A binder for this site on a bacterial monooxygenase has to accommodate two kinds of chemistry at once. The target's helices present leucines and small alanines close to arginines, lysines and acidic side chains, so covering the nonpolar surface means approaching charged groups that are costly to strip of water.

Target sequence: MTEGPTLLIFDFPARPPGGPEQVAALRALAKDIAAEPGLLWKIWTESAEEKRAGGVYLFRSRAAAEAYHARHAARLAKAGITEIEATYRDVNETLSRVTRAPLG

Starting minibinder, 77 residues: HLSPGELSELEKLKQYKMKLAVGYIVSRDKADQAADAGDADADKYYRDKMRAVEQLFIDMGDKVDDIYYYLLMFLNN

Here is the predicted structure of the unmutated complex.
Amino acid sequence: MTEGPTLLIFDFPARPPGGPEQVAALRALAKDIAAEPGLLWKIWTESAEEKRAGGVYLFRSRAAAEAYHARHAARLAKAGITEIEATYRDVNETLSRVTRAPLG
Amino acid sequence: HLSPGELSELEKLKQYKMKLAVGYIVSRDKADQAADAGDADADKYYRDKMRAVEQLFIDMGDKVDDIYYYLLMFLNN
């Protein structure tokens, strides 16, 4: 069985923009996410109009994406946050490379 | 079964822990910046602040890993 790059997509309700402490905390969290095993990149997504935030993560493998998701979900569950939607997509590598996707 | 006064105190404790978690992560960011700049004194200063927060969590009966779930509460609140 072949395991290729896997897209993990989070989408959830956003809070209003906070002050400098929120910015610093998000930057520090982004540094932690950048060190996740198997993560190639993350695009942070937001919609002020719809009051949504999220991210699109490219992991080297499905296993790496699932491991990250399990750890993140466990931390959120301890915080009482269970309404984060996660979607997995396999990557069509051939077509994606034609359009210059950064698949590593 | 908790009274209204006990519920208010639990909320205050949660907010306090959230503030500590923010301070922890901000201190880590500053420590990392100091280390990148070769500023060993500033690096140690901010790492000591991180350790102080870790000890406060332990003293309250929490685990060090709980800092991250309070940070997530802050970011999703």
């Amino acid at each position: 069985m072949t395991e290729g790059p896997t897209l993990l997509i989070f989408d959830f309700p956003a809070r209003p923009p906070g002050g400098p402490e929120q910015v610093a905390a998000l930057r520090a969290l982004a540094k932690d996410i950048a060190a996740e095993p198997g993560l190639l990149w993350k695009i942070w997504t937001e919609s002020a109009e719809e009051k949504r935030a999220g991210g699109v993560y490219l992991f080297r493998s499905r296993a790496a994406a699932e491991a990250y998701h399990a750890r993140h979900a466990a931390r959120l569950a301890k915080a009482g946050i269970t309404e984060i939607e996660a979607t997995y997509r396999d990557v069509n590598e051939t077509l994606s490379r034609v359009t210059r996707a950064p698949l590593g | 079964h908790l009274s209204p006064g006990e519920l208010s105190e639990l909320e205050k404790l949660k907010q306090y822990k959230m503030k500590l978690a923010v301070g922890y992560i901000v201190s880590r960011d500053k420590a990392d910046q100091a280390a990148d700049a070769g500023d060993a004194d500033a690096d140690k200063y901010y790492r000591d602040k991180m350790r102080a927060v870790e000890q406060l969590f332990i003293d309250m009966g929490d685990k060090v890993d709980d800092i991250y779930y309070y940070l997530l509460m802050f970011l999703n609140n």

All structures here are modeled, and the effects on binding are computed estimates that no experiment has tested. The binder meets the target with its first and third helices. Each variant is made from, and compared with, the best design so far, called the current lead. Target residues are always identified as such; all others belong to the binder.

## Variant 1: positions 76 and 77

N76->S + N77->Q leaves predicted binding about the same. Serine rests against target I81 as asparagine does, and Q77 keeps the backbone hydrogen bond to target R15, an interaction that plausibly depends little on the side chain. The starting design remains the current lead.

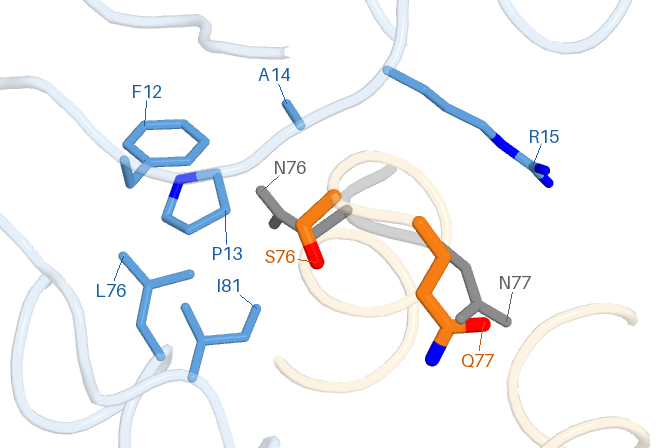
N76->S + N77->Q near target R15 and I81, with old side chains in gray, new ones in orange and target residues in blue. These views use one predicted model apiece and draw its polar contacts as dashes; the text goes by what most predictions agree on, which may be fewer bonds.

## Variant 2: positions 68 and 74

Y68->N + F74->N is predicted to bind more weakly. In the current lead, Y68 grazes target D32 and R75, while F74 lies against target E21 and Q22. With both helix 3 rings replaced by small amides, the binder cannot be placed reliably, and the loss cannot be assigned to either mutation.

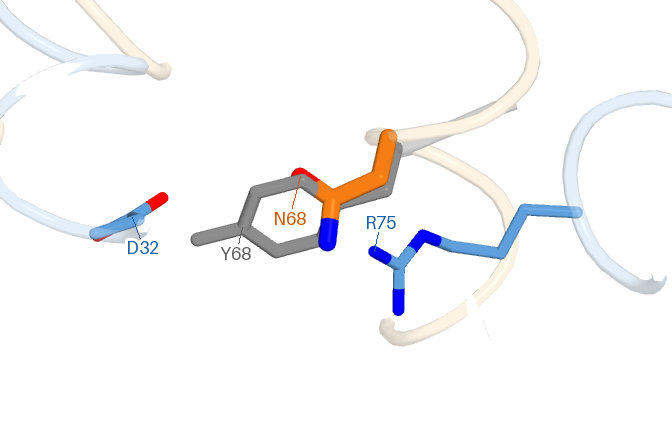
Y68->N beside target D32 and R75, with the variant superimposed on the earlier design's pose.

## Variant 3: position 76

N76->Y has essentially no predicted effect. Tyrosine keeps the contact with target I81 and extends to target F12, A14 and L76. In addition, L75 meets target Q22 and N77 hydrogen-bonds to the backbone of target A79. The contacts do not explain why this broader footprint brings no benefit, and the mutation is not retained.

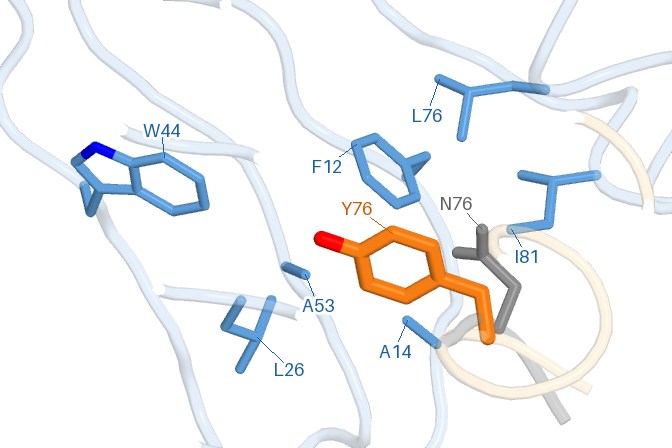
N76->Y among target F12, A14, L76 and I81.

## Variant 4: positions 28 and 74

The calculation disfavors R28->S + F74->L. The mutations remove both the helix 1 arginine that forms a salt bridge with target D32 and the ring lying on target E21 and Q22. No dependable pose emerges, so either change could be responsible.

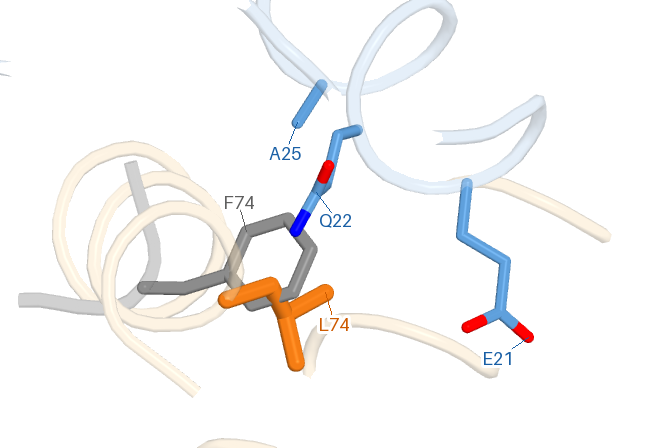
F74->L beside target E21, Q22 and A25.

## Variant 5: position 74

With F74->T alone, predicted binding is weaker. The variant's placement is uncertain, but the cost can now be traced to this position. Threonine is short and branched, and probably cannot cover the aliphatic portions of target E21 and Q22 as a flat ring does.

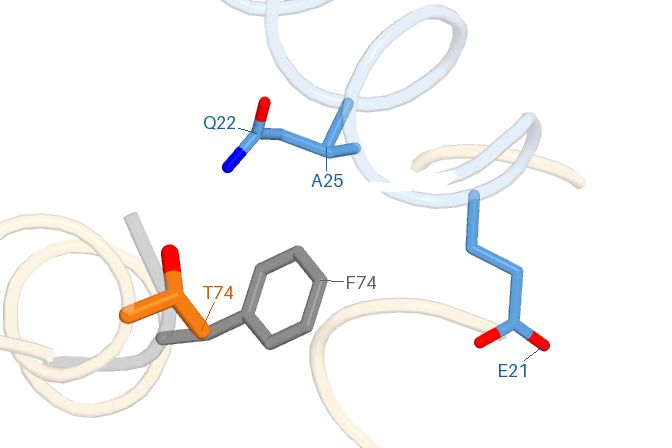
F74->T near target E21, Q22 and A25, with the variant overlaid on the earlier design's pose.

## Variant 6: position 75

The predicted effect of L75->S is negative. L75 makes a hydrophobic contact with target L26, whereas the serine variant has no well-defined binding mode. A small hydroxyl side chain is presumably a poor partner for that leucine. The starting design is still the current lead.

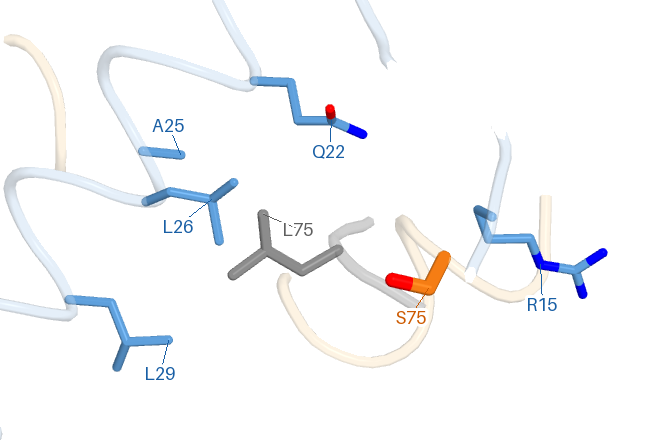
L75->S near target Q22, A25 and L26, with the variant placed on the earlier design's pose.

## Variant 7: positions 29 and 69

D29->L + Y69->V is predicted to bind far more tightly and becomes the current lead. On helix 1, position 29 trades salt bridges with target R27 and K31 for nonpolar contact with target A28. On helix 3, where tyrosine rests on target K78, valine sits against target R75, K78 and A79.

Nearby, D65 and D66 gain salt bridges with target R75 and K78, respectively, while I25 reaches target D32 and V22 leaves target E21. The smaller residue at 69 may let helix 3 settle closer, although this variant does not separate the two mutations.

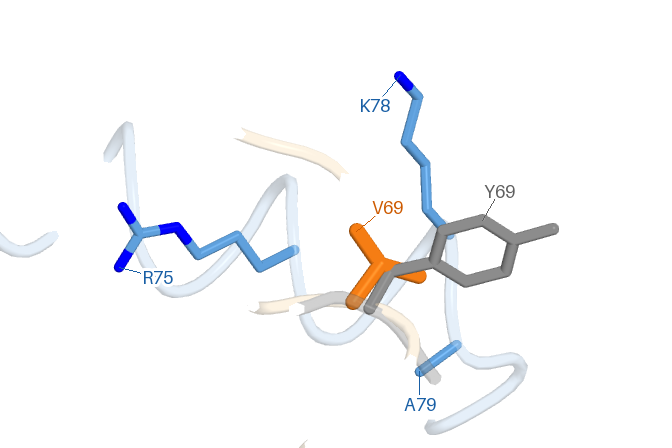
Y69->V beside target R75, K78 and A79.

## Variant 8: position 71

L71->I is predicted to diminish binding and is not carried forward. Both isomers touch target L29, so the contacts offer no explanation. Isoleucine branches closer to the backbone, which may suit this helical position less well.

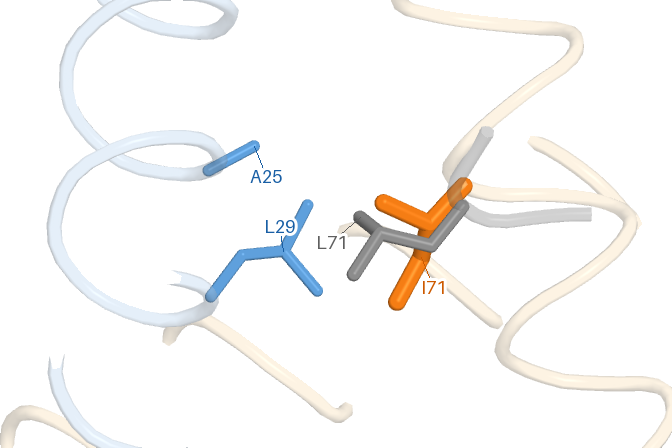
L71->I next to target A25 and L29.

## Variant 9: position 28

The calculation favors R28->D, which joins the current lead. Arginine pairs with target D32, whereas aspartate forms salt bridges with target R27 and K31, the former partners of D29. This basic patch appears to reward a carboxylate supplied from position 28.

The surrounding contacts also shift. V22 regains target E21, I25 moves from target D32 to target A24, L29 moves from target A28 to target R27, and Y68 loses a hydrogen bond to target D32.

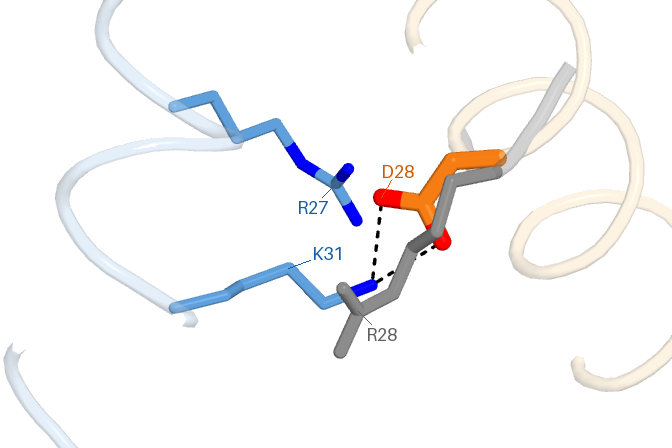
R28->D with target R27 and K31, the old binder superimposed on the new pose.

## Variant 10: position 32

Predicted binding is about unchanged by D32->A, and the current lead stands. The binder's aspartate forms salt bridges with target R27 and K31, while alanine only brushes target K31. Helix 1 contacts rearrange, and D28 comes near the like charge of target D32. The lost bridges may be dispensable because D28 can serve the same basic patch.

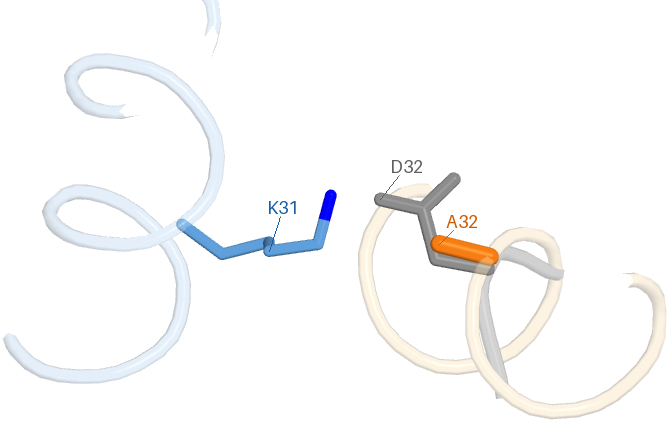
D32->A near target K31, with the old binder overlaid on the new pose.

## Variant 11: position 73

M73->Y has a negative predicted effect. Methionine lies against target A79, with which tyrosine makes only marginal contact. A flexible chain probably adapts to this small nonpolar spot more readily than a rigid ring, and M73 is kept.

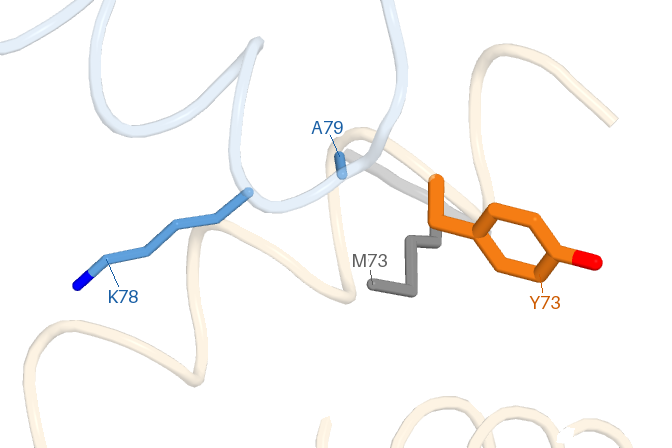
M73->Y beside target K78 and A79.

## Variant 12: position 71

L71->F is predicted to bind much more weakly. In the current lead, L71 only skims target A25, whereas phenylalanine presses on target A25 and L29. Helix 1 gains some contact with target A28 and K31, but I25 loses target A24 and A25, the binder's D32 loses its bridge to target R27, and D28 approaches the negative charge of target D32. The ring may act as a wedge, adding local contact while displacing the neighboring helix.

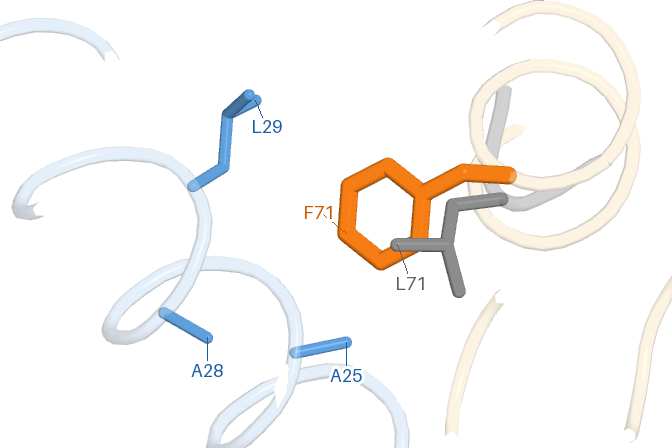
L71->F among target A25, A28 and L29.

## Variant 13: position 25

I25->A is predicted to boost binding and is carried forward. Isoleucine spans target A24, A25 and A28, while alanine touches only target A24. Other residues gain, however: D28 now packs against target K31, L71 against target A25, and L72 against target L29. Removing bulk opposite the target's alanines seems to let both binder helices fit more closely.

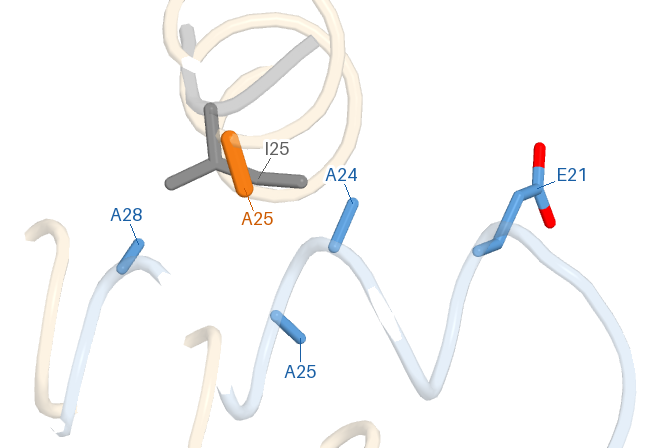
I25->A opposite target E21, A24, A25 and A28.

## Variant 14: positions 22 and 74

V22->N + F74->K is strongly disfavored by the calculation. In the current lead, V22 rests on target E21 and F74 covers target E21, Q22 and A25. Both replacements make only glancing contact, and lysine forms no salt bridge with target E21 despite its opposite charge. Lost nonpolar packing is a likely cause, though each mutation's share is unknown.

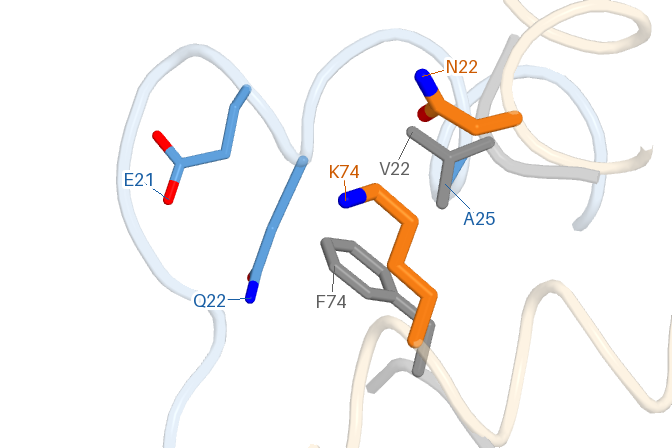
V22->N + F74->K around target E21, Q22 and A25.

## Variant 15: position 74

The predicted effect of F74->Y is neutral. Tyrosine preserves the packing against target E21, Q22 and A25 and adds a backbone hydrogen bond to target R15, while L72 picks up target H72. Set beside the threonine variant, this suggests that the shared ring is the useful feature. The current lead keeps F74.

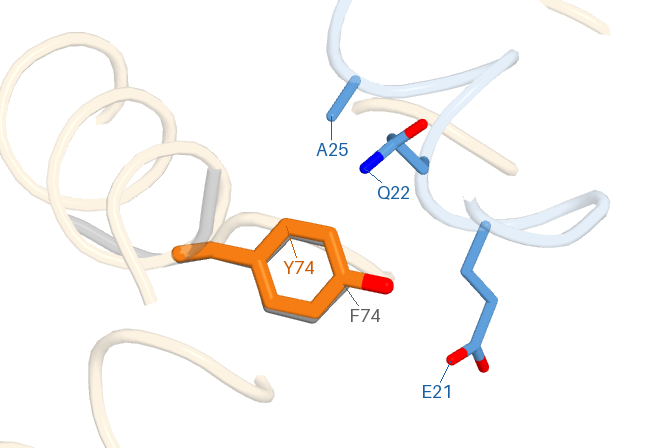
F74->Y alongside target E21, Q22 and A25.

## Variant 16: positions 69 and 76

For V69->Y + N76->Y, predicted binding is weaker. Y69 retains target R75 and K78 but loses target A79, and Y68 parts from target R75. Y76 again reaches beyond target I81 to target F12 and A14. Because N76->Y alone is neutral in the starting design, the bulk at 69 is the likelier cause, although the backgrounds differ.

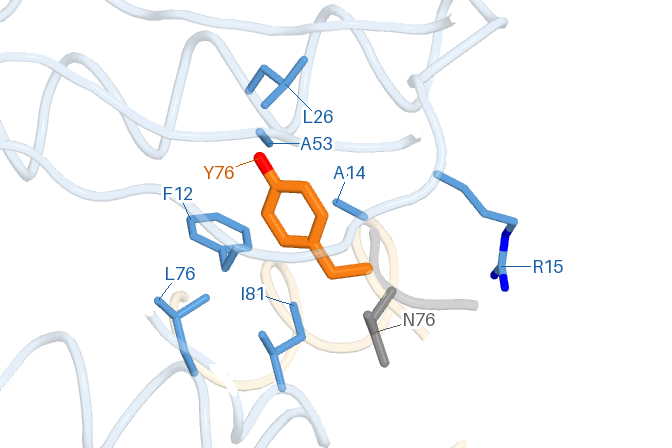
N76->Y near target F12, A14 and I81.

## Variant 17: positions 69 and 74

V69->D + F74->G is predicted to diminish binding. D69 forms salt bridges with target R75 and K78 but gives up valine's contact with target A79, and D66 loses its own bridge to target K78. Glycine makes no persistent contact where F74 covered the target, and it also tends to destabilize helices. The new charge pairs apparently fail to offset these combined losses.

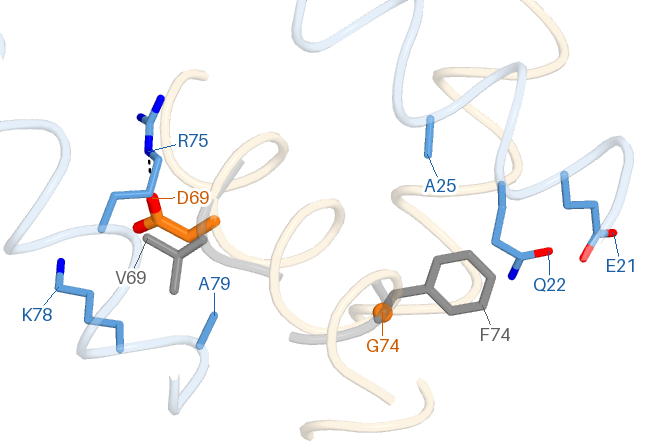
V69->D + F74->G with target E21, Q22, A25, R75, K78 and A79.

## Variant 18: positions 32 and 74

D32->N + F74->A has a strongly negative predicted effect. N32 still leans on target R27 but lacks the salt bridges to target R27 and K31, while D28 gains a bridge to target R27. A74 scarcely reaches target Q22. Since removing the charge at 32 is tolerated in variant 10, the missing ring is the more probable cause, though it is not isolated here.

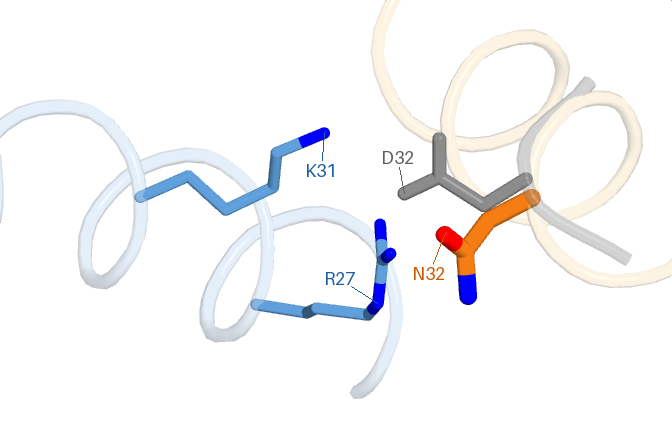
D32->N beside target R27 and K31.

## Variant 19: position 29

L29->V is predicted to bind about as tightly as the current lead and is not adopted. Valine keeps leucine's contact with target R27 and adds target A24, suggesting that either aliphatic side chain is adequate here.

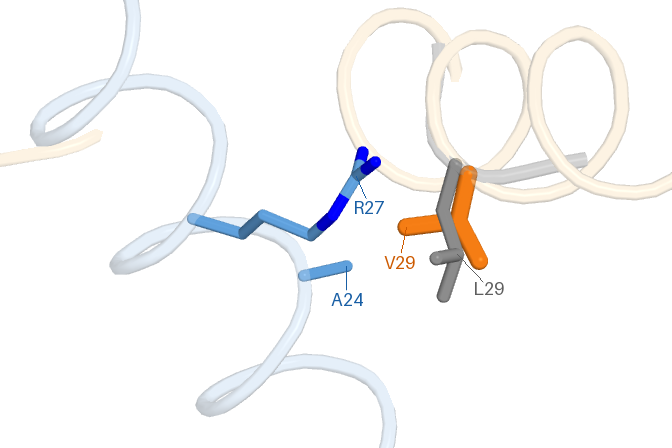
L29->V next to target A24 and R27.

## The resulting design

The best design overall is variant 13, which carries I25->A + R28->D + D29->L + Y69->V and is predicted to bind far more tightly than the starting design.

Final sequence: HLSPGELSELEKLKQYKMKLAVGYAVSDLKADQAADAGDADADKYYRDKMRAVEQLFIDMGDKVDDIYVYLLMFLNN

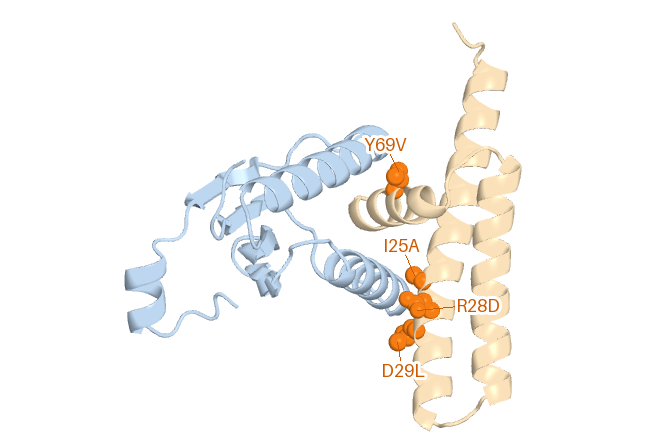
The whole final complex, with the target in pale blue, the binder in pale orange and side chains that differ from the start as orange spheres.

## What the target asks of a binder

The predictions favor a largely nonpolar face on helix 3. Position 74 does best with an aromatic ring, phenylalanine or tyrosine, over target E21, Q22 and A25. Leucine is preferred to serine at 75, against target L26, and to isoleucine or phenylalanine at 71, against target A25. Near target A79, methionine outperforms tyrosine at 73, and compact valine appears to suit 69, although it is only varied alongside other mutations. Y68 and L72 complete this face against target L29 and R75, but their individual contributions are untested.

On helix 1, the calculation favors a small residue at 25, facing the target's alanines, and aspartate at 28, near target R27 and K31. Leucine and valine serve equally at 29. Further acidic residues flank the nonpolar face: D65 pairs with target R71 and R75, and D66 with target K78, though neither is varied. The binder's D32 and positions 76 and 77 tolerate substitution without predicted gain.

The predictions argue against small or charged replacements for the ring at 74, a small polar residue at 75, and aromatic bulk at 71, 73 and probably 69. Added contact at one position is a poor guide on this target, where the favored side chains seem to be those that let both helices sit close together against the surface.